Mutating an antibody Fv against a cupin

The target is a cupin from Pseudomonadota.

Target sequence: MSQTHIFPLASIKRIPRGSGIETTPLVTHFTAPDAKFTTGMSVYPKGLGAPLHKHNCDEQVTLLEGQGEVEVDGEITPLVKYDTTYIPAGKVHAFRNTGEEPMRILWIYASMKVTRTFEGSDEEVEHLSAKDLMGQNP

Starting Fv, numbered sequentially along each chain: VH: EVQLVQSGAEVKKPGESLNISCKASGYNFANSFAAWVRQLPGKGLEWMGIIQILRSITRYSPSFQGQVTISADKSISTAYLQWRSLKASDSAVYYCARHKTGINRLDLWGRGTLVTVSS VL: QSVLTQPPSVSGAPGQRVTISCAGSSSVNLAINYVYWYQQLPGTAPKLLIYGNDKRASGVPDRFSGSKSGTSASLAITGLQAEDEADYYCQSTTNTPPRTVVFGTGTKVTVL

The predicted pose of the binder on its target:
Amino acid sequence: MSQTHIFPLASIKRIPRGSGIETTPLVTHFTAPDAKFTTGMSVYPKGLGAPLHKHNCDEQVTLLEGQGEVEVDGEITPLVKYDTTYIPAGKVHAFRNTGEEPMRILWIYASMKVTRTFEGSDEEVEHLSAKDLMGQNP
Amino acid sequence: EVQLVQSGAEVKKPGESLNISCKASGYNFANSFAAWVRQLPGKGLEWMGIIQILRSITRYSPSFQGQVTISADKSISTAYLQWRSLKASDSAVYYCARHKTGINRLDLWGRGTLVTVSS
Amino acid sequence: QSVLTQPPSVSGAPGQRVTISCAGSSSVNLAINYVYWYQQLPGTAPKLLIYGNDKRASGVPDRFSGSKSGTSASLAITGLQAEDEADYYCQSTTNTPPRTVVFGTGTKVTVL
């Protein structure tokens, strides 16, 4: 039986992703097990971004704060607040902060079971698992 | 016909200002990007920068930041490269080029504008 | 500095294969950046040949091919023809955002 869930932002534990990048999970199989999608937010400090990677499912990303850029299959496009990117499953991509202030993105995956494969690796890692890191992190 | 038509050759003296142009036709100029590329005599290509036309947002190569100004006028589908004060070392061919959606794939090129700056 | 290094020249006889290397640097690391190739015939503007490492632009013959391995990229021209005599440039981007575009040093292809 599906239930309504409310996620007050102040109550949500942030997940470190390496290099000061942080993720705020919202709708996940842990927080809303009957949901059909996975959502959350990530914050990227100045000069940082995700390494190139792909997913097992479609993704939509909306820039909420700051300035950025997205690379999809080698093509780089600058992004400003509220720009939205649709990325089909299997497309190699990365989002990066190009501004002086932190960049916040809202992401939506069209699946409850999300994986990431980083460029240069054949390993499919589970989203937000211990292996799912965005950069050098002790 | 999809094309970029650049303004004609220029002969200038050091210290003079200059504005060269690149007029687009045959595609949605406002929703694209325009780049400028320098080629010094007998030398290779140098990316100078690019403008996202719709937003007038520019990105410059570090070597050219503060040296030139890139701008555009959507109403006449024209991109510009401007100098406040030319130097002899600015003598080169300048190409404009386009990418539909981003900064790095330059799939349409103008024929170039020769700029000669002599003292 | 932001450099992509190419040999200054290569040459081949008609019908032969030539390759042009493009070596990245610490600031333009080809392992994490895509590579593009341009042809510039004498006295003309550059023309896009290869995008996304290995994809041919519209109208480019299949005797032109691009590849990338590690921190290096290569353009191969098979069945070399007189009209292939030109300058060739690789292109990539800097490693850190905001990323900017960098052209290689250029290679003159001579048909013997």

All structures and binding outcomes here are computed predictions, not measurements.

1. Problem: Heavy Arg105, in CDR-H3, lies against target Glu75 and forms a salt bridge with it. Does histidine in place of Arg105 reduce predicted affinity? Solution: Yes, it reduces it, and the starting design remains the incumbent. Histidine only grazes Glu75, which trades a hydrogen bond with light Tyr36 for one with heavy Thr101. A shorter, mostly neutral side chain probably suits this carboxylate less well.

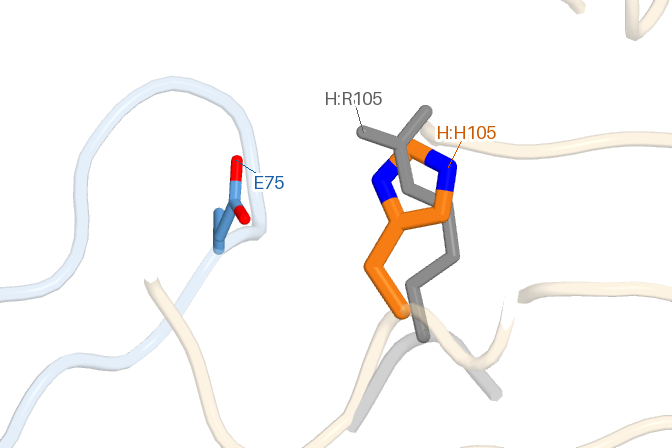
Histidine (orange) in place of heavy Arg105 (gray), with target Glu75 (blue). These views use one predicted model apiece and draw its polar contacts as dashes; the text goes by what most predictions agree on, which may be fewer bonds.

2. Problem: This mutant has leucine in place of heavy Ile57, asparagine in place of light Val28 and glycine in place of light Thr96. Only Ile57 reaches the target, brushing its Val80. Is predicted binding reduced? Solution: No, it increases, and this becomes the incumbent. The contacts are unchanged, so they neither explain the gain nor single out a mutation.

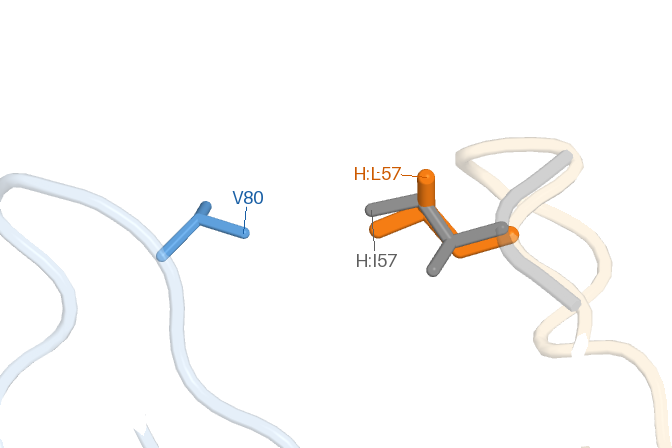
Leucine in place of heavy Ile57, with target Val80.

3. Problem: Heavy Arg105 pairs with target Glu75, while light Tyr34 in CDR-L1 rests on target Glu71, Asp73 and Gly74. With serine in place of Arg105 and histidine in place of Tyr34, is the modelled binder less sticky? Solution: Yes, far less. Serine hydrogen-bonds to Glu75, histidine retains only Gly74, and light Arg99 loses its salt bridge to Glu71. Losing two charge pairs may be responsible.

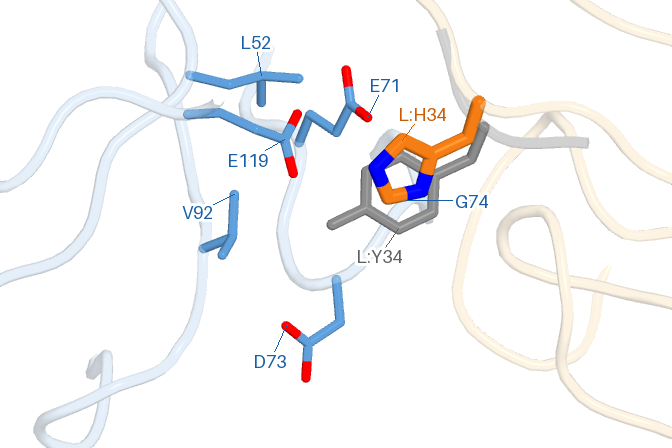
Histidine in place of light Tyr34, with target Glu71, Asp73 and Gly74.

4. Problem: Light Pro97, in CDR-L3, touches target Gly47, Arg96 and Asn97. Does alanine in place of Pro97 lower computed affinity? Solution: No, it raises it, and alanine is carried forward. It touches only Arg96, and the salt bridge from light Arg99 to target Glu71 disappears, so the contacts leave this improvement unexplained.

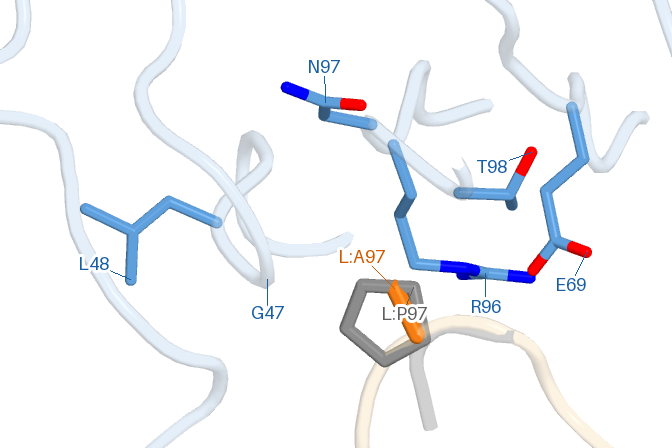
Alanine in place of light Pro97, with target Gly47, Arg96 and Asn97.

5. Problem: Heavy Asn104, in CDR-H3, hydrogen-bonds to the backbone of target Gly74 and Ile76 and leans on Ile76. Does tryptophan in place of Asn104 reduce predicted binding? Solution: Yes, sharply. Tryptophan still meets Ile76 but makes neither bond, and heavy His99, Thr101 and Ile103 each lose a contact. The bulky ring probably displaces the loop.

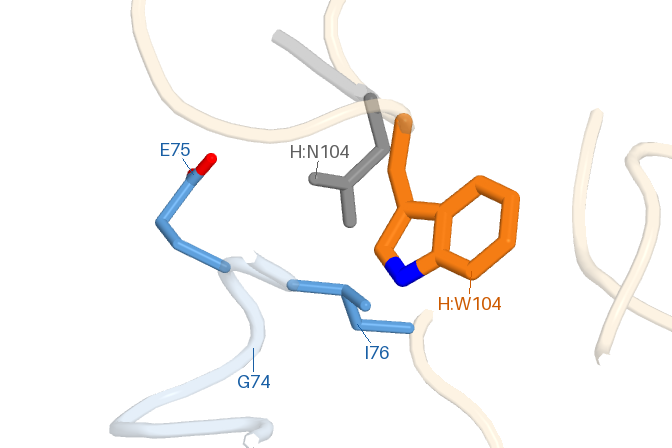
Tryptophan in place of heavy Asn104, with target Gly74, Glu75 and Ile76.

6. Problem: In CDR-L1, light Asn33 has no stable contact, while light Tyr36 hydrogen-bonds to target Glu75 and the Gly74 backbone. With valine in place of Asn33 and lysine in place of Tyr36, is the binder expected to be less sticky? Solution: No, stickier, and both mutations join the incumbent. Valine nestles against target Leu52 and Glu119, while lysine keeps the Gly74 bond and forms a salt bridge with Glu75. Light Arg99 regains target Glu71, though heavy His99 loses its bond to Glu75. Added packing and positive charge may both help.

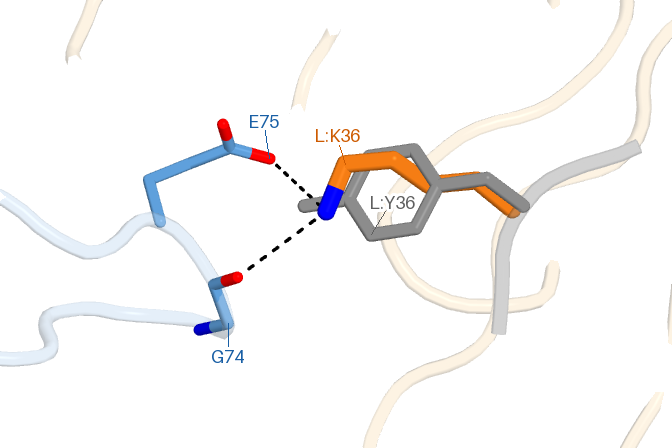
Lysine in place of light Tyr36, with target Gly74 and Glu75.

7. Problem: Heavy Phe33 rests on target Pro78. Light Arg99, in CDR-L3, pairs with target Glu71 and touches target Ile76 and Arg96. Do leucine in place of Phe33 and proline in place of Arg99 reduce predicted affinity? Solution: Yes, greatly. No reliable placement of the binder emerges, so new contacts are unknown. Proline removes a charge and may distort the loop, but either mutation could be responsible.

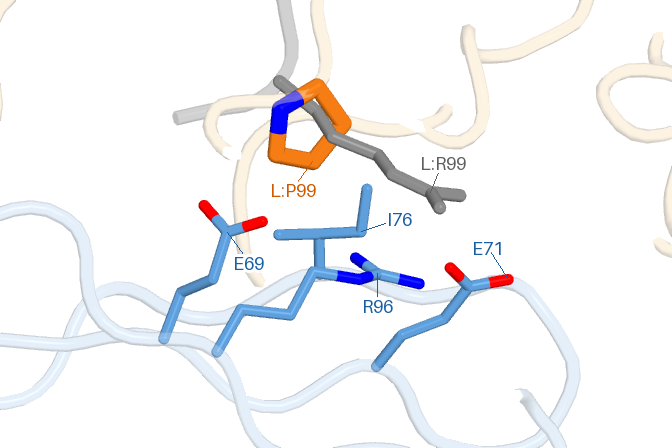
Proline in place of light Arg99, with target Glu71, Ile76 and Arg96.

8. Problem: Light Arg99 pairs with target Glu71 but also sits near the like charge of target Arg96. Does leucine in place of Arg99, alone, reduce computed binding? Solution: Yes, severely. Leucine keeps the packing against target Ile76 and Arg96 but cannot form the salt bridge. Positive charge near this acidic strand seems worth the repulsion, although mutant 4 improves without that particular bridge.

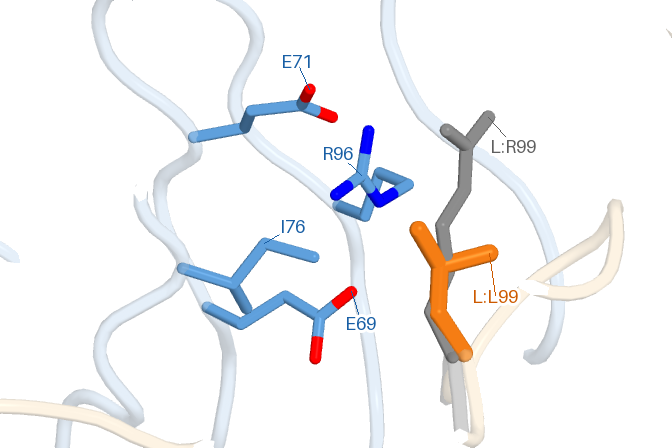
Leucine in place of light Arg99, with target Glu71, Ile76 and Arg96.

9. Problem: Heavy Asn104 bonds to the backbone of target Gly74 and Ile76, and heavy Arg105 pairs with target Glu75. With threonine in place of Asn104 and lysine in place of Arg105, is the modelled binder less sticky? Solution: Yes, less sticky. Threonine touches all three residues but bonds only to Gly74. The new lysine scarcely reaches Glu75, and light Lys36 loses its salt bridge and hydrogen bond. Shape and reach appear to matter even when charge is preserved.

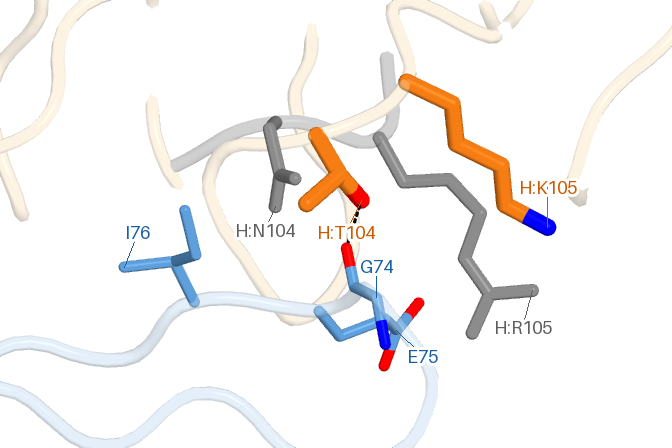
Threonine and lysine in place of heavy Asn104 and Arg105, with target Gly74, Glu75 and Ile76.

10. Problem: Heavy Asn104 holds the target backbone, and light Tyr34 now covers target Asp73, Gly74 and Val92. Do glycine in place of Asn104 and lysine in place of Tyr34 reduce predicted binding? Solution: Yes, by a wide margin. Lysine gains a salt bridge to target Glu119, but glycine makes neither backbone bond, and light Val33 loses its packing. The new charge pair apparently cannot offset these losses.

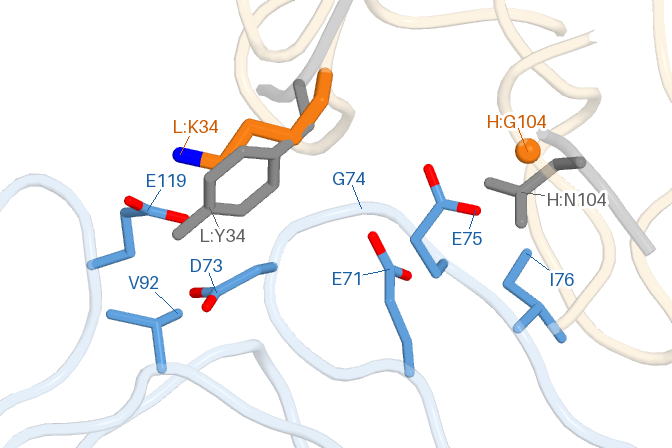
Lysine in place of light Tyr34 and glycine in place of heavy Asn104, with target Gly74, Ile76 and Glu119.

11. Problem: Heavy Asn104 bonds to target Gly74 and Ile76, light Thr93 skims Ile76, and light Pro98 meets target Thr98. Do serines in place of Asn104 and Thr93, with leucine in place of Pro98, lower expected affinity? Solution: Yes, steeply. Both light positions keep their contacts, but heavy Ser104 merely rests on target Glu75. Although heavy Gly102 gains a backbone bond to Ile76, losing asparagine's bonds plausibly contributes.

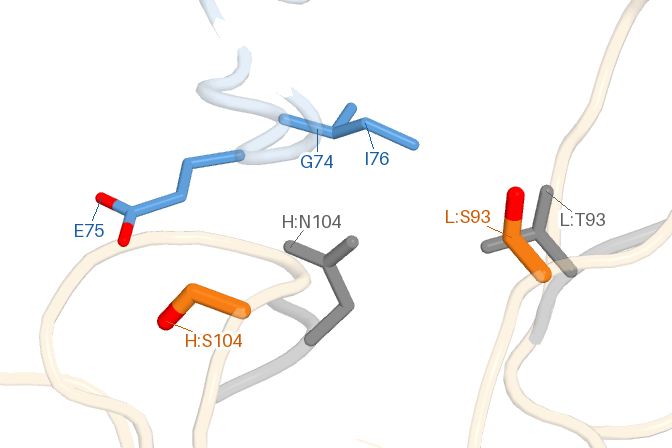
Serines in place of heavy Asn104 and light Thr93, with target Gly74, Glu75 and Ile76.

12. Problem: Heavy Arg59, in CDR-H2, forms a salt bridge with target Glu69. With leucine in place of Arg59, is the binder predicted to be less sticky? Solution: No, about equally sticky, and the incumbent stays. Leucine makes no lasting contact, while light Arg99 gains hydrogen bonds to target Glu69 and Pro138. These may compensate, or the bridge may contribute little.

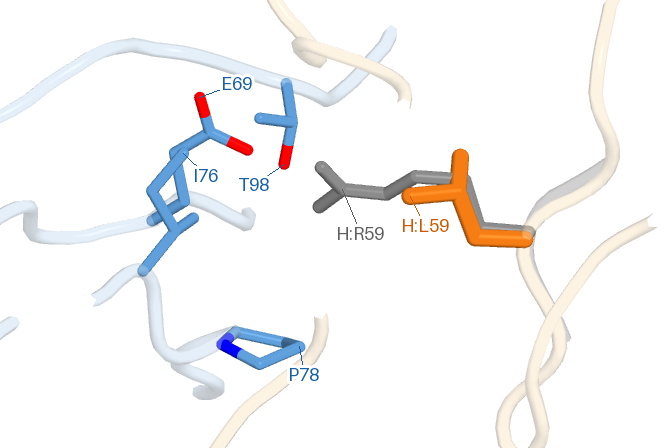
Leucine in place of heavy Arg59, with target Glu69 and Ile76.

13. Problem: Heavy Arg59 pairs with target Glu69, heavy Thr101 makes a backbone hydrogen bond to target Thr77, and light framework Tyr51 grazes target Glu75. Do lysine in place of Arg59, valine in place of Thr101 and aspartate in place of Tyr51 reduce computed affinity? Solution: Yes, greatly. Lysine keeps the salt bridge, but valine and aspartate lose touch with the target, and heavy Arg105 loses its bridge to Glu75. The missing Thr77 bond and an acid near Glu75 could both hurt.

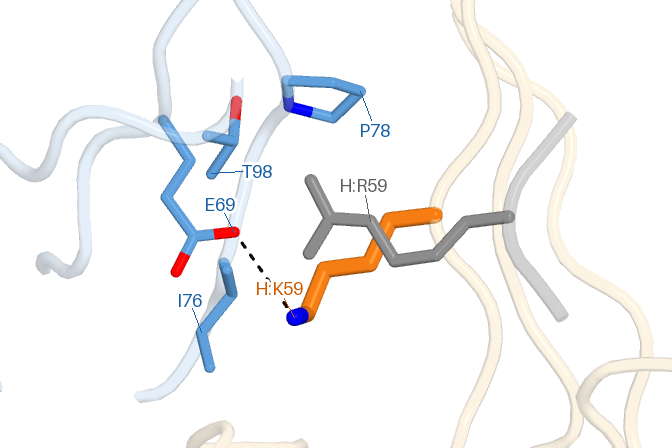
Lysine in place of heavy Arg59, with target Glu69 and Ile76.

14. Problem: Heavy Thr101 bonds to target Thr77, light Tyr34 covers target Asp73, Gly74 and Val92, and light Tyr51 brushes target Glu75. Do valine in place of Thr101, histidine in place of Tyr34 and phenylalanine in place of Tyr51 reduce predicted binding? Solution: Yes, sharply. Histidine adds hydrogen bonds to target Gly74 and Glu119, but the Thr77 bond, the Val92 contact and light Val33's packing vanish. Those losses probably outweigh the gains.

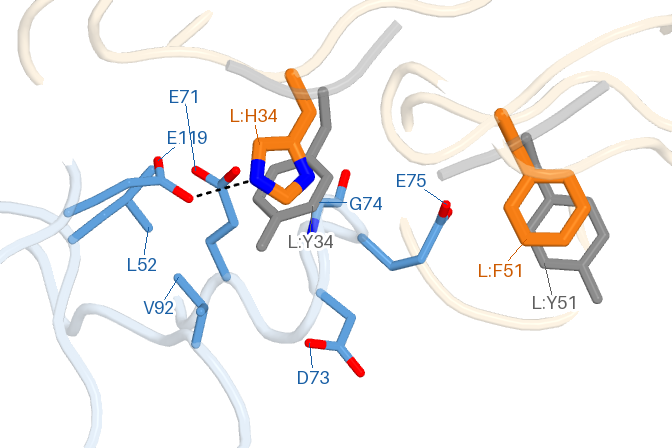
Histidine and phenylalanine in place of light Tyr34 and Tyr51, with target Gly74, Glu75 and Glu119.

15. Problem: Heavy Ile103 bonds backbone to backbone with target Ile76 and lies against it and target Pro78. Light Tyr34 covers target Asp73, Gly74 and Val92, and light Thr93 skims Ile76. With tyrosine in place of Ile103, methionine in place of Tyr34 and leucine in place of Thr93, is the modelled binder less sticky? Solution: Yes, much less. Methionine preserves its position's contacts and leucine meets Ile76, but heavy Tyr103 touches only target Glu75, and light Val33 disengages. Poorer backbone pairing may contribute, though no mutation is isolated.

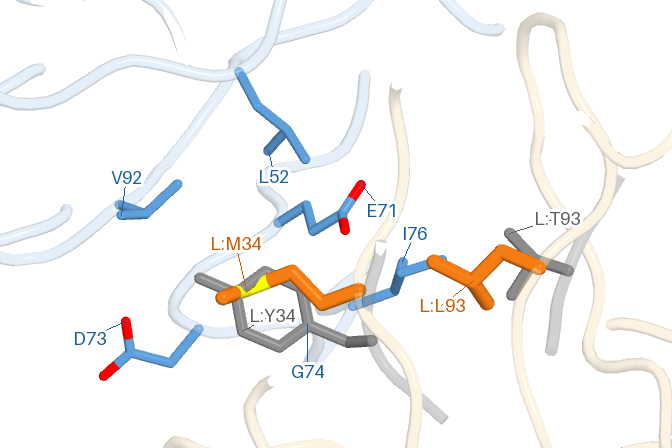
Methionine and leucine in place of light Tyr34 and Thr93, with target Asp73, Gly74, Ile76 and Val92.

The best design is mutant 6, carrying heavy Leu57 and light Asn28, Val33, Lys36, Gly96 and Ala97. It is predicted to bind far better than the start, with a confidently modelled interface.

Final sequence: VH: EVQLVQSGAEVKKPGESLNISCKASGYNFANSFAAWVRQLPGKGLEWMGIIQILRSLTRYSPSFQGQVTISADKSISTAYLQWRSLKASDSAVYYCARHKTGINRLDLWGRGTLVTVSS VL: QSVLTQPPSVSGAPGQRVTISCAGSSSNNLAIVYVKWYQQLPGTAPKLLIYGNDKRASGVPDRFSGSKSGTSASLAITGLQAEDEADYYCQSTTNGAPRTVVFGTGTKVTVL

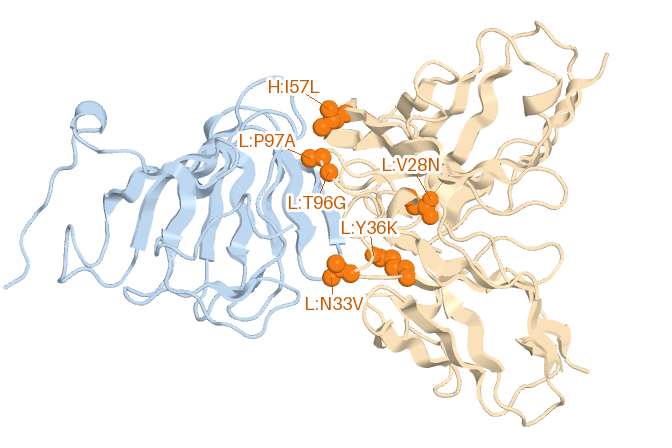
The final complex, with the target pale blue, the binder pale orange and side chains differing from the start as orange spheres.

The predictions favor a binder that grips the target from Glu71 to Pro78. In CDR-H3, that means heavy Thr101 bonding to Thr77, aliphatic heavy Ile103 against Ile76 and Pro78, and heavy Asn104's compact amide on the target backbone. Long, positive side chains suit the acids: heavy Arg105 and light Lys36 at target Glu75, and light Arg99 at target Glu71. Nonpolar light Val33 and aromatic light Tyr34 add packing, though Val33 and Lys36 are tested only together. Alanine is favored over proline at light 97, while heavy Arg59's salt bridge appears dispensable.

The predictions disfavor histidine at heavy 105, a bulky ring at heavy 104 and an uncharged residue at light 99. Every other replacement at heavy 101, 103, 104 or 105, or at light 34, also fares worse, though always alongside further mutations. Above all, they argue against trading the hydrogen bonds along this stretch for new contacts elsewhere.